# Reshaping a minibinder against protein gustavus-like

The target is protein gustavus-like from Neoheterodontei, possibly a single domain of it: MGNCSNIAVPDVNSSKPRWTHAVQFRDEFLRDKISAFSLGFRPINNNTVELVGSETNKIDGARWSRGFSSGRHVIEFIYPVHLRTEGARVGLGTKCTILGGNDVTNIVGGQGSLAVDLVTKKVIQNNKVVARFPRNKVLPDWFFMYLDIDNGTMQFGSDTEFFGTAFSGVMPTDEPLYPIVTGSKKGAIISIVYRGKGKDIEGPLRKNRSRKISNLANSLTSDSKSYKLALMR

Our starting design is a 77-residue helical minibinder: DDDDIIDFLRRMLERMERGEDGREDFQDLYYFFRKYSGKDASKKIIKILEEYLKEYPDDGIAAYYAQNLLAILKHYS

The site is built mostly from target strands and loops. Binder helix 2 lies across the target's I78 and W142, with the acidic E76, D141 and D159 nearby. Helix 4 runs from the target's F29 and L30, past N45 and T48, to E50 and I189.

Every structure and binding effect here is predicted by computer, not measured in a lab. Each trial alters the running best and is compared with it.

## Trial 1: Y30→R

We begin with Y30→R in helix 2, and predicted affinity decreases sharply. The tyrosine rests against the target's I78, D141 and W142, whereas the variant cannot be placed reliably. A flexible, charged chain is probably a poor substitute on this largely nonpolar patch.

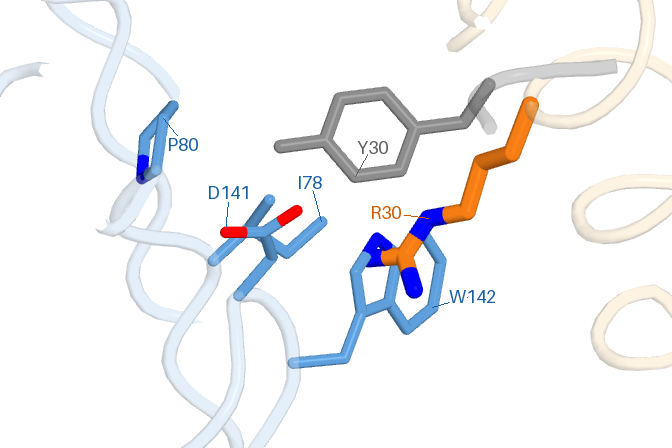
Y30→R near target I78, P80, D141 and W142, with the old side chain gray, the new one orange and target residues blue. Here and below, any dashes link polar atoms that lie close in one sampled model; the text follows the consensus of the predictions, so the two can differ.

## Trial 2: D28→N and Y65→G

With D28→N in helix 2 and Y65→G in helix 4, we get a much poorer predicted binder. D28 touches the target's I213, Y65 only grazes its F25, and the variant has no dependable binding position. Glycine may weaken helix 4, but we cannot separate the two changes.

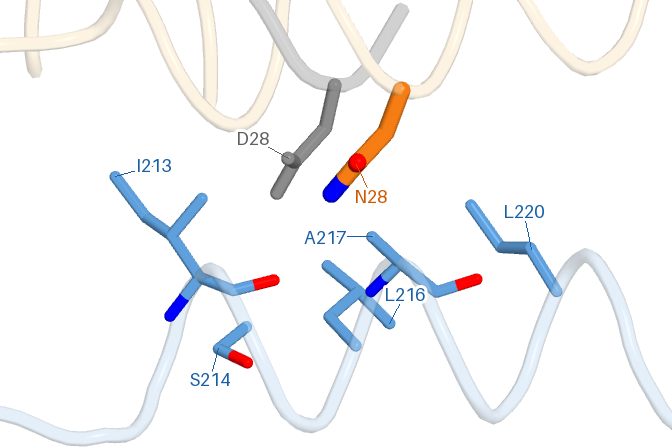
D28→N beside target I213, S214, L216, A217 and L220.

## Trial 3: Y30→K

The predicted effect of Y30→K is strongly negative, and the binder's placement is again uncertain. Lysine could in principle pair with the target's D141, but like arginine it lacks an aromatic ring to lay against I78 and W142.

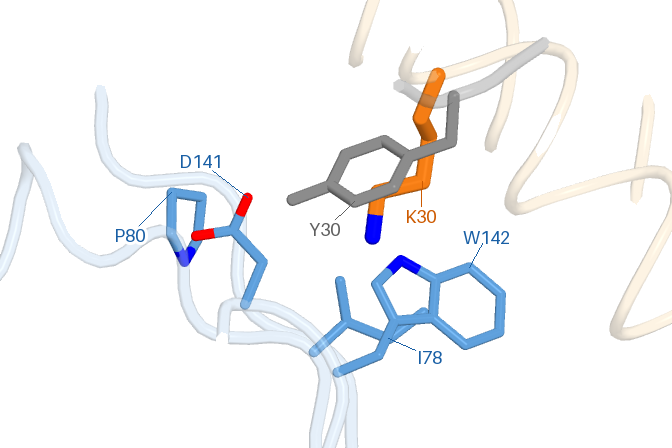
Y30→K with target I78, P80, D141 and W142.

## Trial 4: E24→L and N68→G

Next come E24→L in helix 2 and N68→G in helix 4, and predicted affinity decreases steeply. They remove, respectively, a salt bridge to the target's K212 and hydrogen bonds to its T48 and S191. No trustworthy complex emerges, and either change could be responsible.

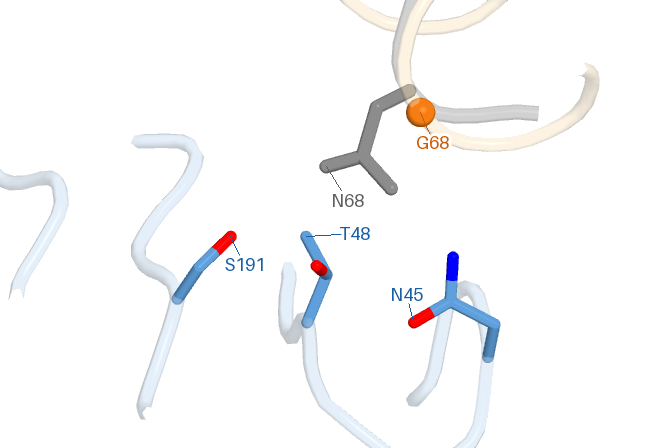
N68→G facing target N45, T48 and S191.

## Trial 5: R23→D

R23→D, in helix 2, makes a far poorer predicted binder. The arginine touches the target's F25, W142 and R195 and forms salt bridges with E76 and D159. Aspartate is shorter and would repel those acids, which may explain why the variant finds no clear position.

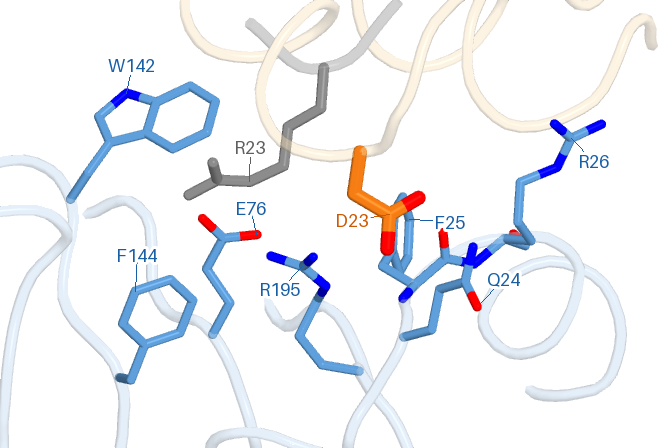
R23→D among target F25, E76, W142, F144 and R195.

## Trial 6: H75→V

For H75→V, in helix 4, the predicted effect is positive, and we carry it forward. Histidine hydrogen-bonds to the target's E50 and the backbone of G187. Valine gives up those bonds but stays against G187 and I189, so a compact nonpolar group seems to suit this spot. The binder also shifts, bringing its F8 onto the target's M232.

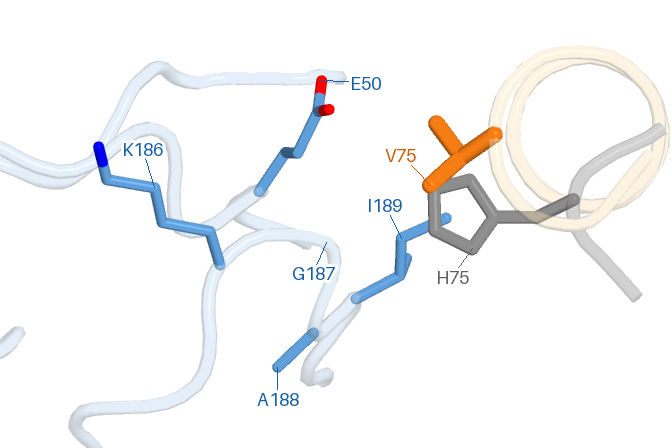
H75→V beside target E50, G187, A188 and I189.

## Trial 7: Q27→K

With Q27→K in helix 2, predicted affinity increases, giving a new running best. Both side chains lie against the target's W142, but a hydrogen bond to its D159 becomes a salt bridge, the likely source of the gain. As the binder moves, its E24 approaches D159, and its F8 and R34 leave the target's M232 and H82, respectively.

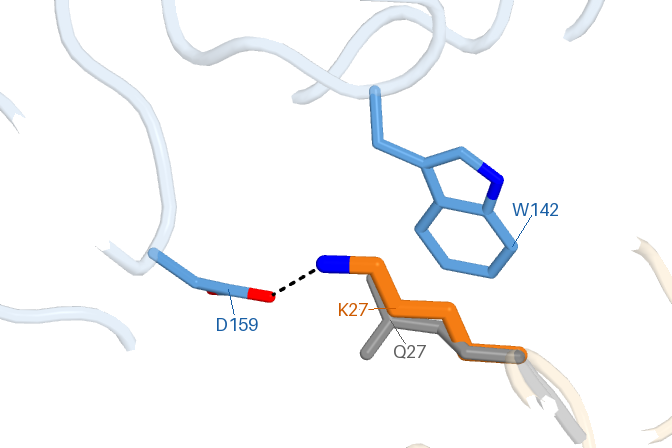
Q27→K with target W142 and D159.

## Trial 8: R34→K

R34→K keeps the charge in helix 2, yet the result is a much poorer predicted binder. The salt bridge to the target's D141 survives. The binder shifts, its Y30 gaining a hydrogen bond to D141 and its N68 losing one to the target's S191. Arginine's broader charged tip may hold helix 2 in a better position.

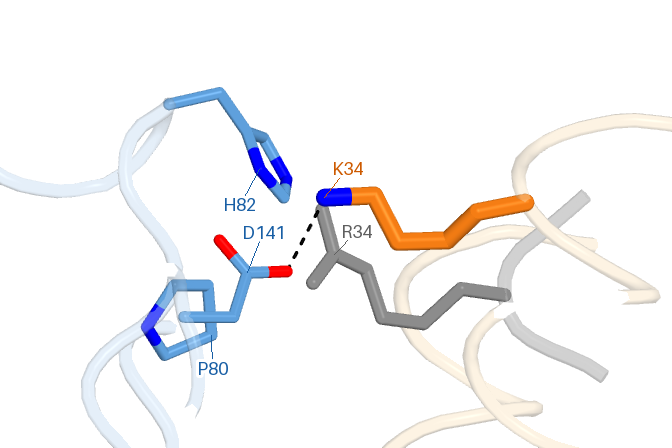
R34→K near target P80, H82 and D141.

## Trial 9: Y30→F

Y30→F removes just a hydroxyl, and predicted affinity decreases greatly. In a shifted complex, the ring still meets the target's I78 and W142 and adds P80 and D141. These contacts do not explain the loss. Taken with arginine and lysine, the result suggests a need for tyrosine itself.

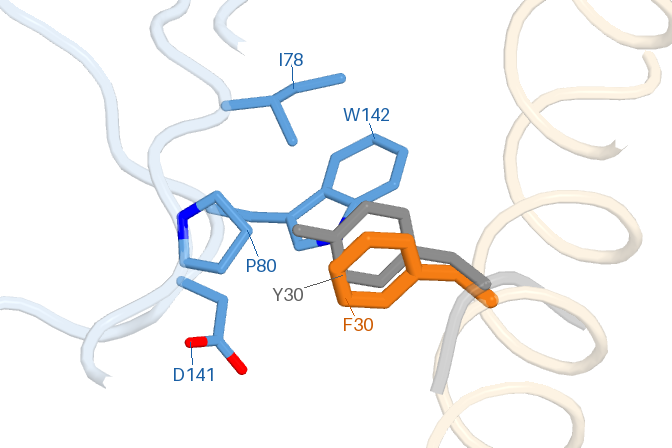
Y30→F against target I78, P80, D141 and W142.

## Trial 10: D4→E and D28→I

Combining D4→E in helix 1 with D28→I in helix 2 gives a better predicted binder, and both changes stay. Neither position holds a steady target contact in the running best or the variant, though the binder shifts. Both new residues favor helices more than aspartate does, which may help, but neither can be credited alone.

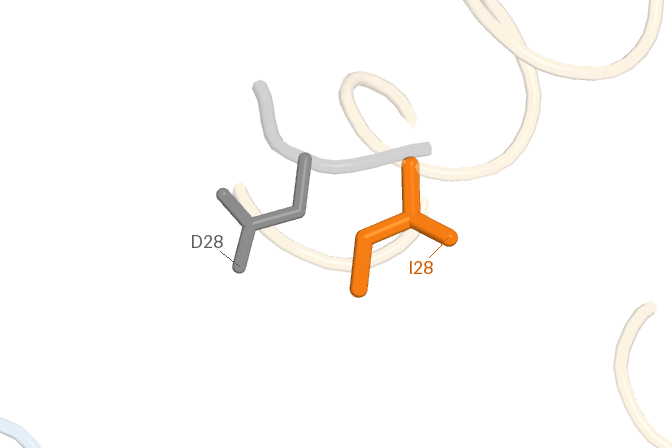
D28→I, with no target residue close enough to show.

## Trial 11: I72→L

In helix 4, I72→L has a large negative predicted effect. Both isomers only brush the target's I189. Elsewhere, the binder's I61 reaches the target's D27, and its Y31 loses a hydrogen bond to the target's D141. The local contacts offer no explanation.

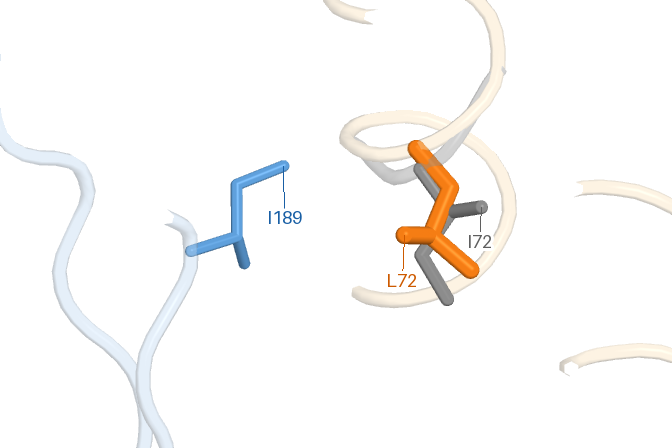
I72→L beside target I189.

## Trial 12: I61→E

Predicted affinity decreases with I61→E, also in helix 4. Isoleucine covers the target's F29 and L30, while glutamate, in a shifted complex, keeps only F29. A charge probably fits poorly against this hydrophobic pair.

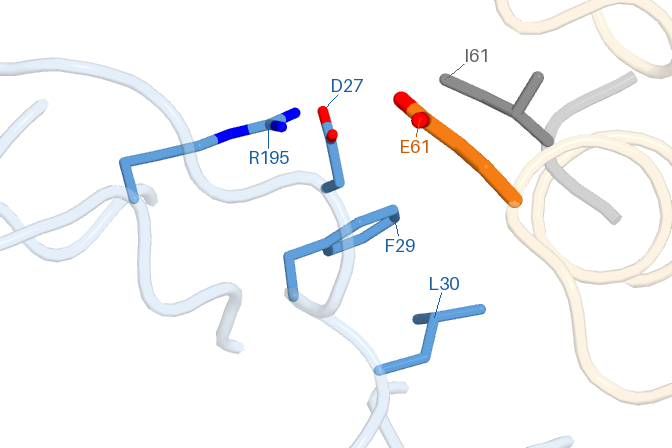
I61→E near target D27, F29, L30 and R195.

## Trial 13: Y30→F and I72→L

Together, Y30→F and I72→L make a far poorer predicted binder, as each does alone. F30 leaves the target's I78 for P80 and D141 while keeping W142, and L72 settles against I189. The binder's R11 and R15 gain hydrogen bonds to backbone at the target's C-terminus, but its R23 and Y76 lose the target's W142 and L83, respectively.

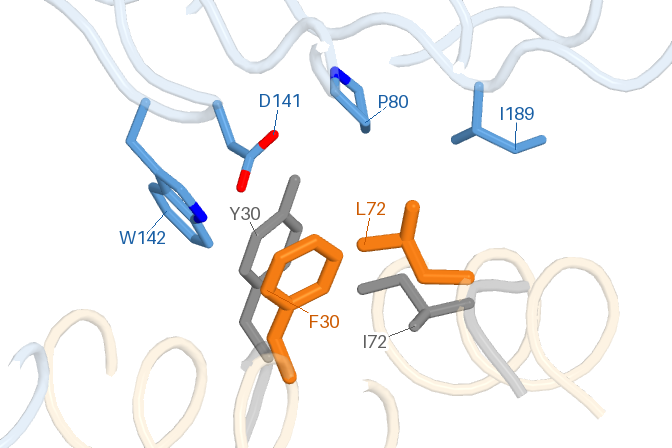
Y30→F and I72→L with target P80, D141, W142 and I189.

## Trial 14: I61→E and I72→L

When I61→E accompanies I72→L, the predicted effect is negative. E61 now forms salt bridges with the target's R26 and R195 but again loses L30, and L72 still only skims I189. The binder's Y31 also loses its hydrogen bond to the target's D141. The penalty is milder than for I72→L alone, so these effects do not simply add.

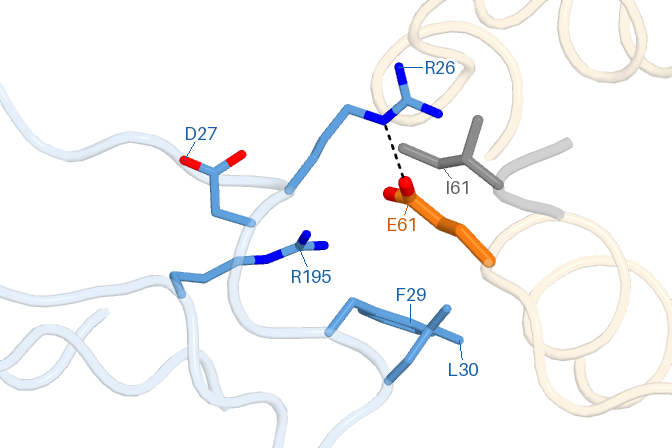
I61→E among target R26, D27, F29, L30 and R195.

## Trial 15: Y30→F

We revisit Y30→F alone, now on the running best from trial 10, and predicted affinity decreases sharply. The ring keeps the target's W142 but trades I78 for P80 and D141, while the binder's R23 and A71 lose the target's W142 and I44. Perhaps the hydroxyl helps seat the ring, although it shows no steady hydrogen bond to the target.

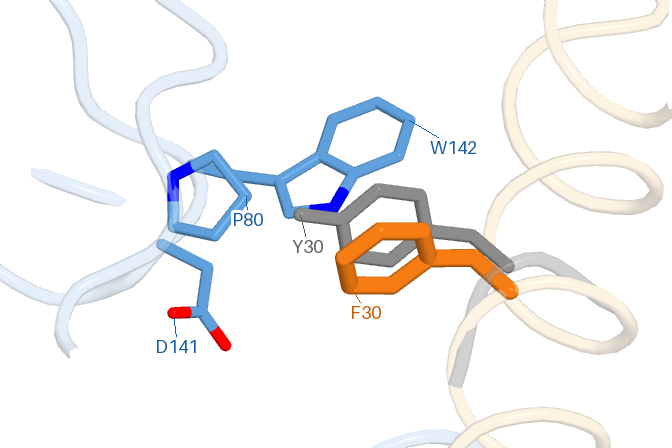
Y30→F next to target P80, D141 and W142.

## Trial 16: E17→L and E51→P

E17→L in helix 1 and E51→P in helix 3 yield a much poorer predicted binder. Neither position has a lasting target contact, before or after. Yet the binder shifts, and its F26, Y30 and Y31 lose, respectively, contact with the target's W142, contact with I78 and the hydrogen bond to D141. Proline may distort the fold, though its effect is not isolated.

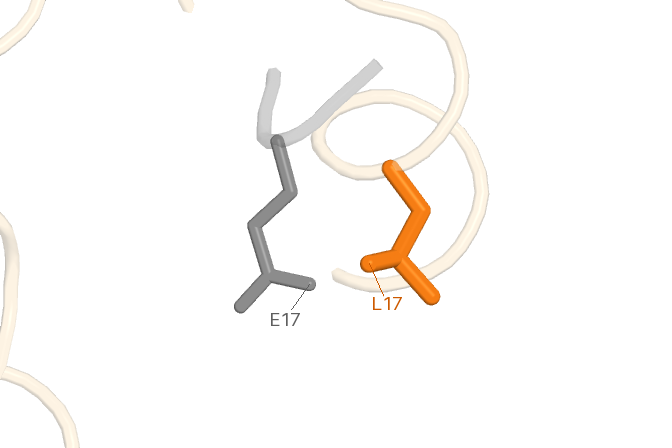
E17→L, with no target residue near enough to draw.

## Trial 17: Y31→E

For Y31→E in helix 2, the predicted effect is strongly negative. Tyrosine lies against the target's D141 and W142 and hydrogen-bonds to D141. Glutamate hydrogen-bonds to W142, but it gives up the ring and puts a negative charge beside D141. Both costs probably contribute, and the binder shifts.

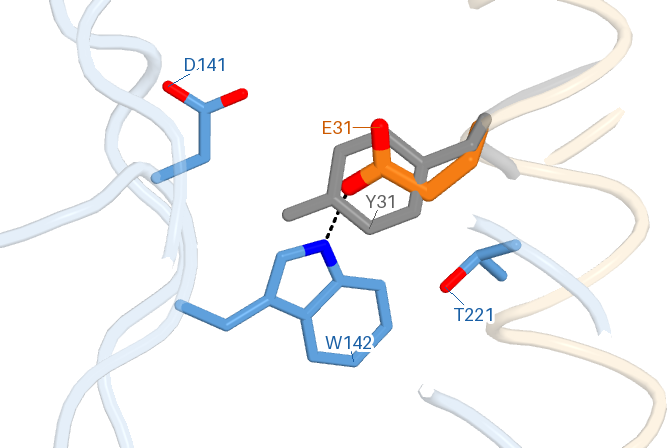
Y31→E near target D141, W142 and T221.

## Trial 18: S77→L

With S77→L at the binder's C-terminus, predicted affinity decreases. Neither residue contacts the target consistently, and the binder's R11 gains a hydrogen bond to the backbone of the target's L231. The contacts leave this loss unexplained.

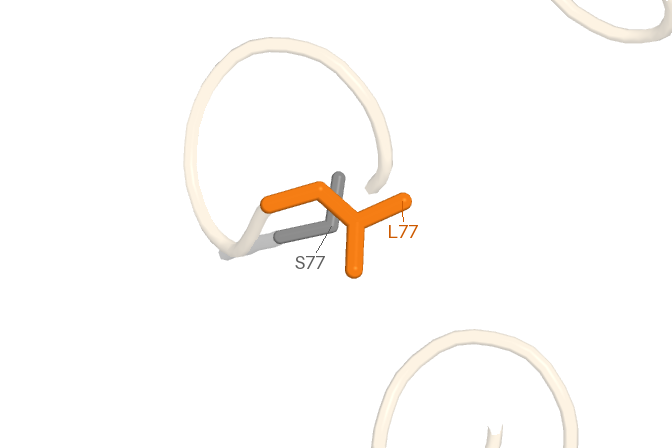
S77→L, with no target residue within drawing range.

## The overall best design

The best design comes from trial 10 and carries D4→E, Q27→K, D28→I and H75→V. It is a far better predicted binder than the start, with a confidently modelled interface.

Its sequence is: DDDEIIDFLRRMLERMERGEDGREDFKILYYFFRKYSGKDASKKIIKILEEYLKEYPDDGIAAYYAQNLLAILKVYS

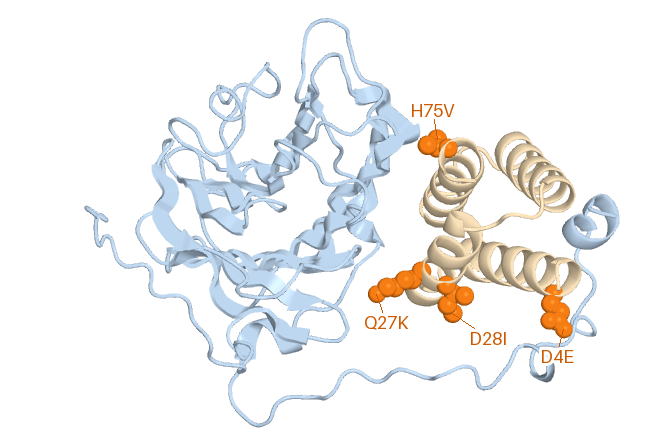
The final complex, with the target pale blue, the binder pale orange and side chains that differ from the start as orange spheres.

## What this target wants

On helix 2, the predictions favor aromatic rings around the target's W142 and positive charges facing its acids. The binder's Y30 and Y31 supply rings, as does the untested F26. R23 pairs with the target's E76 and D159, K27 with D159, and R34 with D141, where arginine is preferred to lysine.

On helix 4, they favor the binder's hydrophobic I61 against the target's F29 and L30, and its compact V75 against G187 and I189. Between them, the binder's Y64, Q67 and N68 hydrogen-bond around the target's N45 and T48, though none is tested alone.

The predictions argue against acidic residues at binder positions 23, 31 and 61, and probably against glycine or proline within the helices. They also warn against assuming that a similar side chain will do, since Y30→F, R34→K and I72→L each carry a large predicted cost.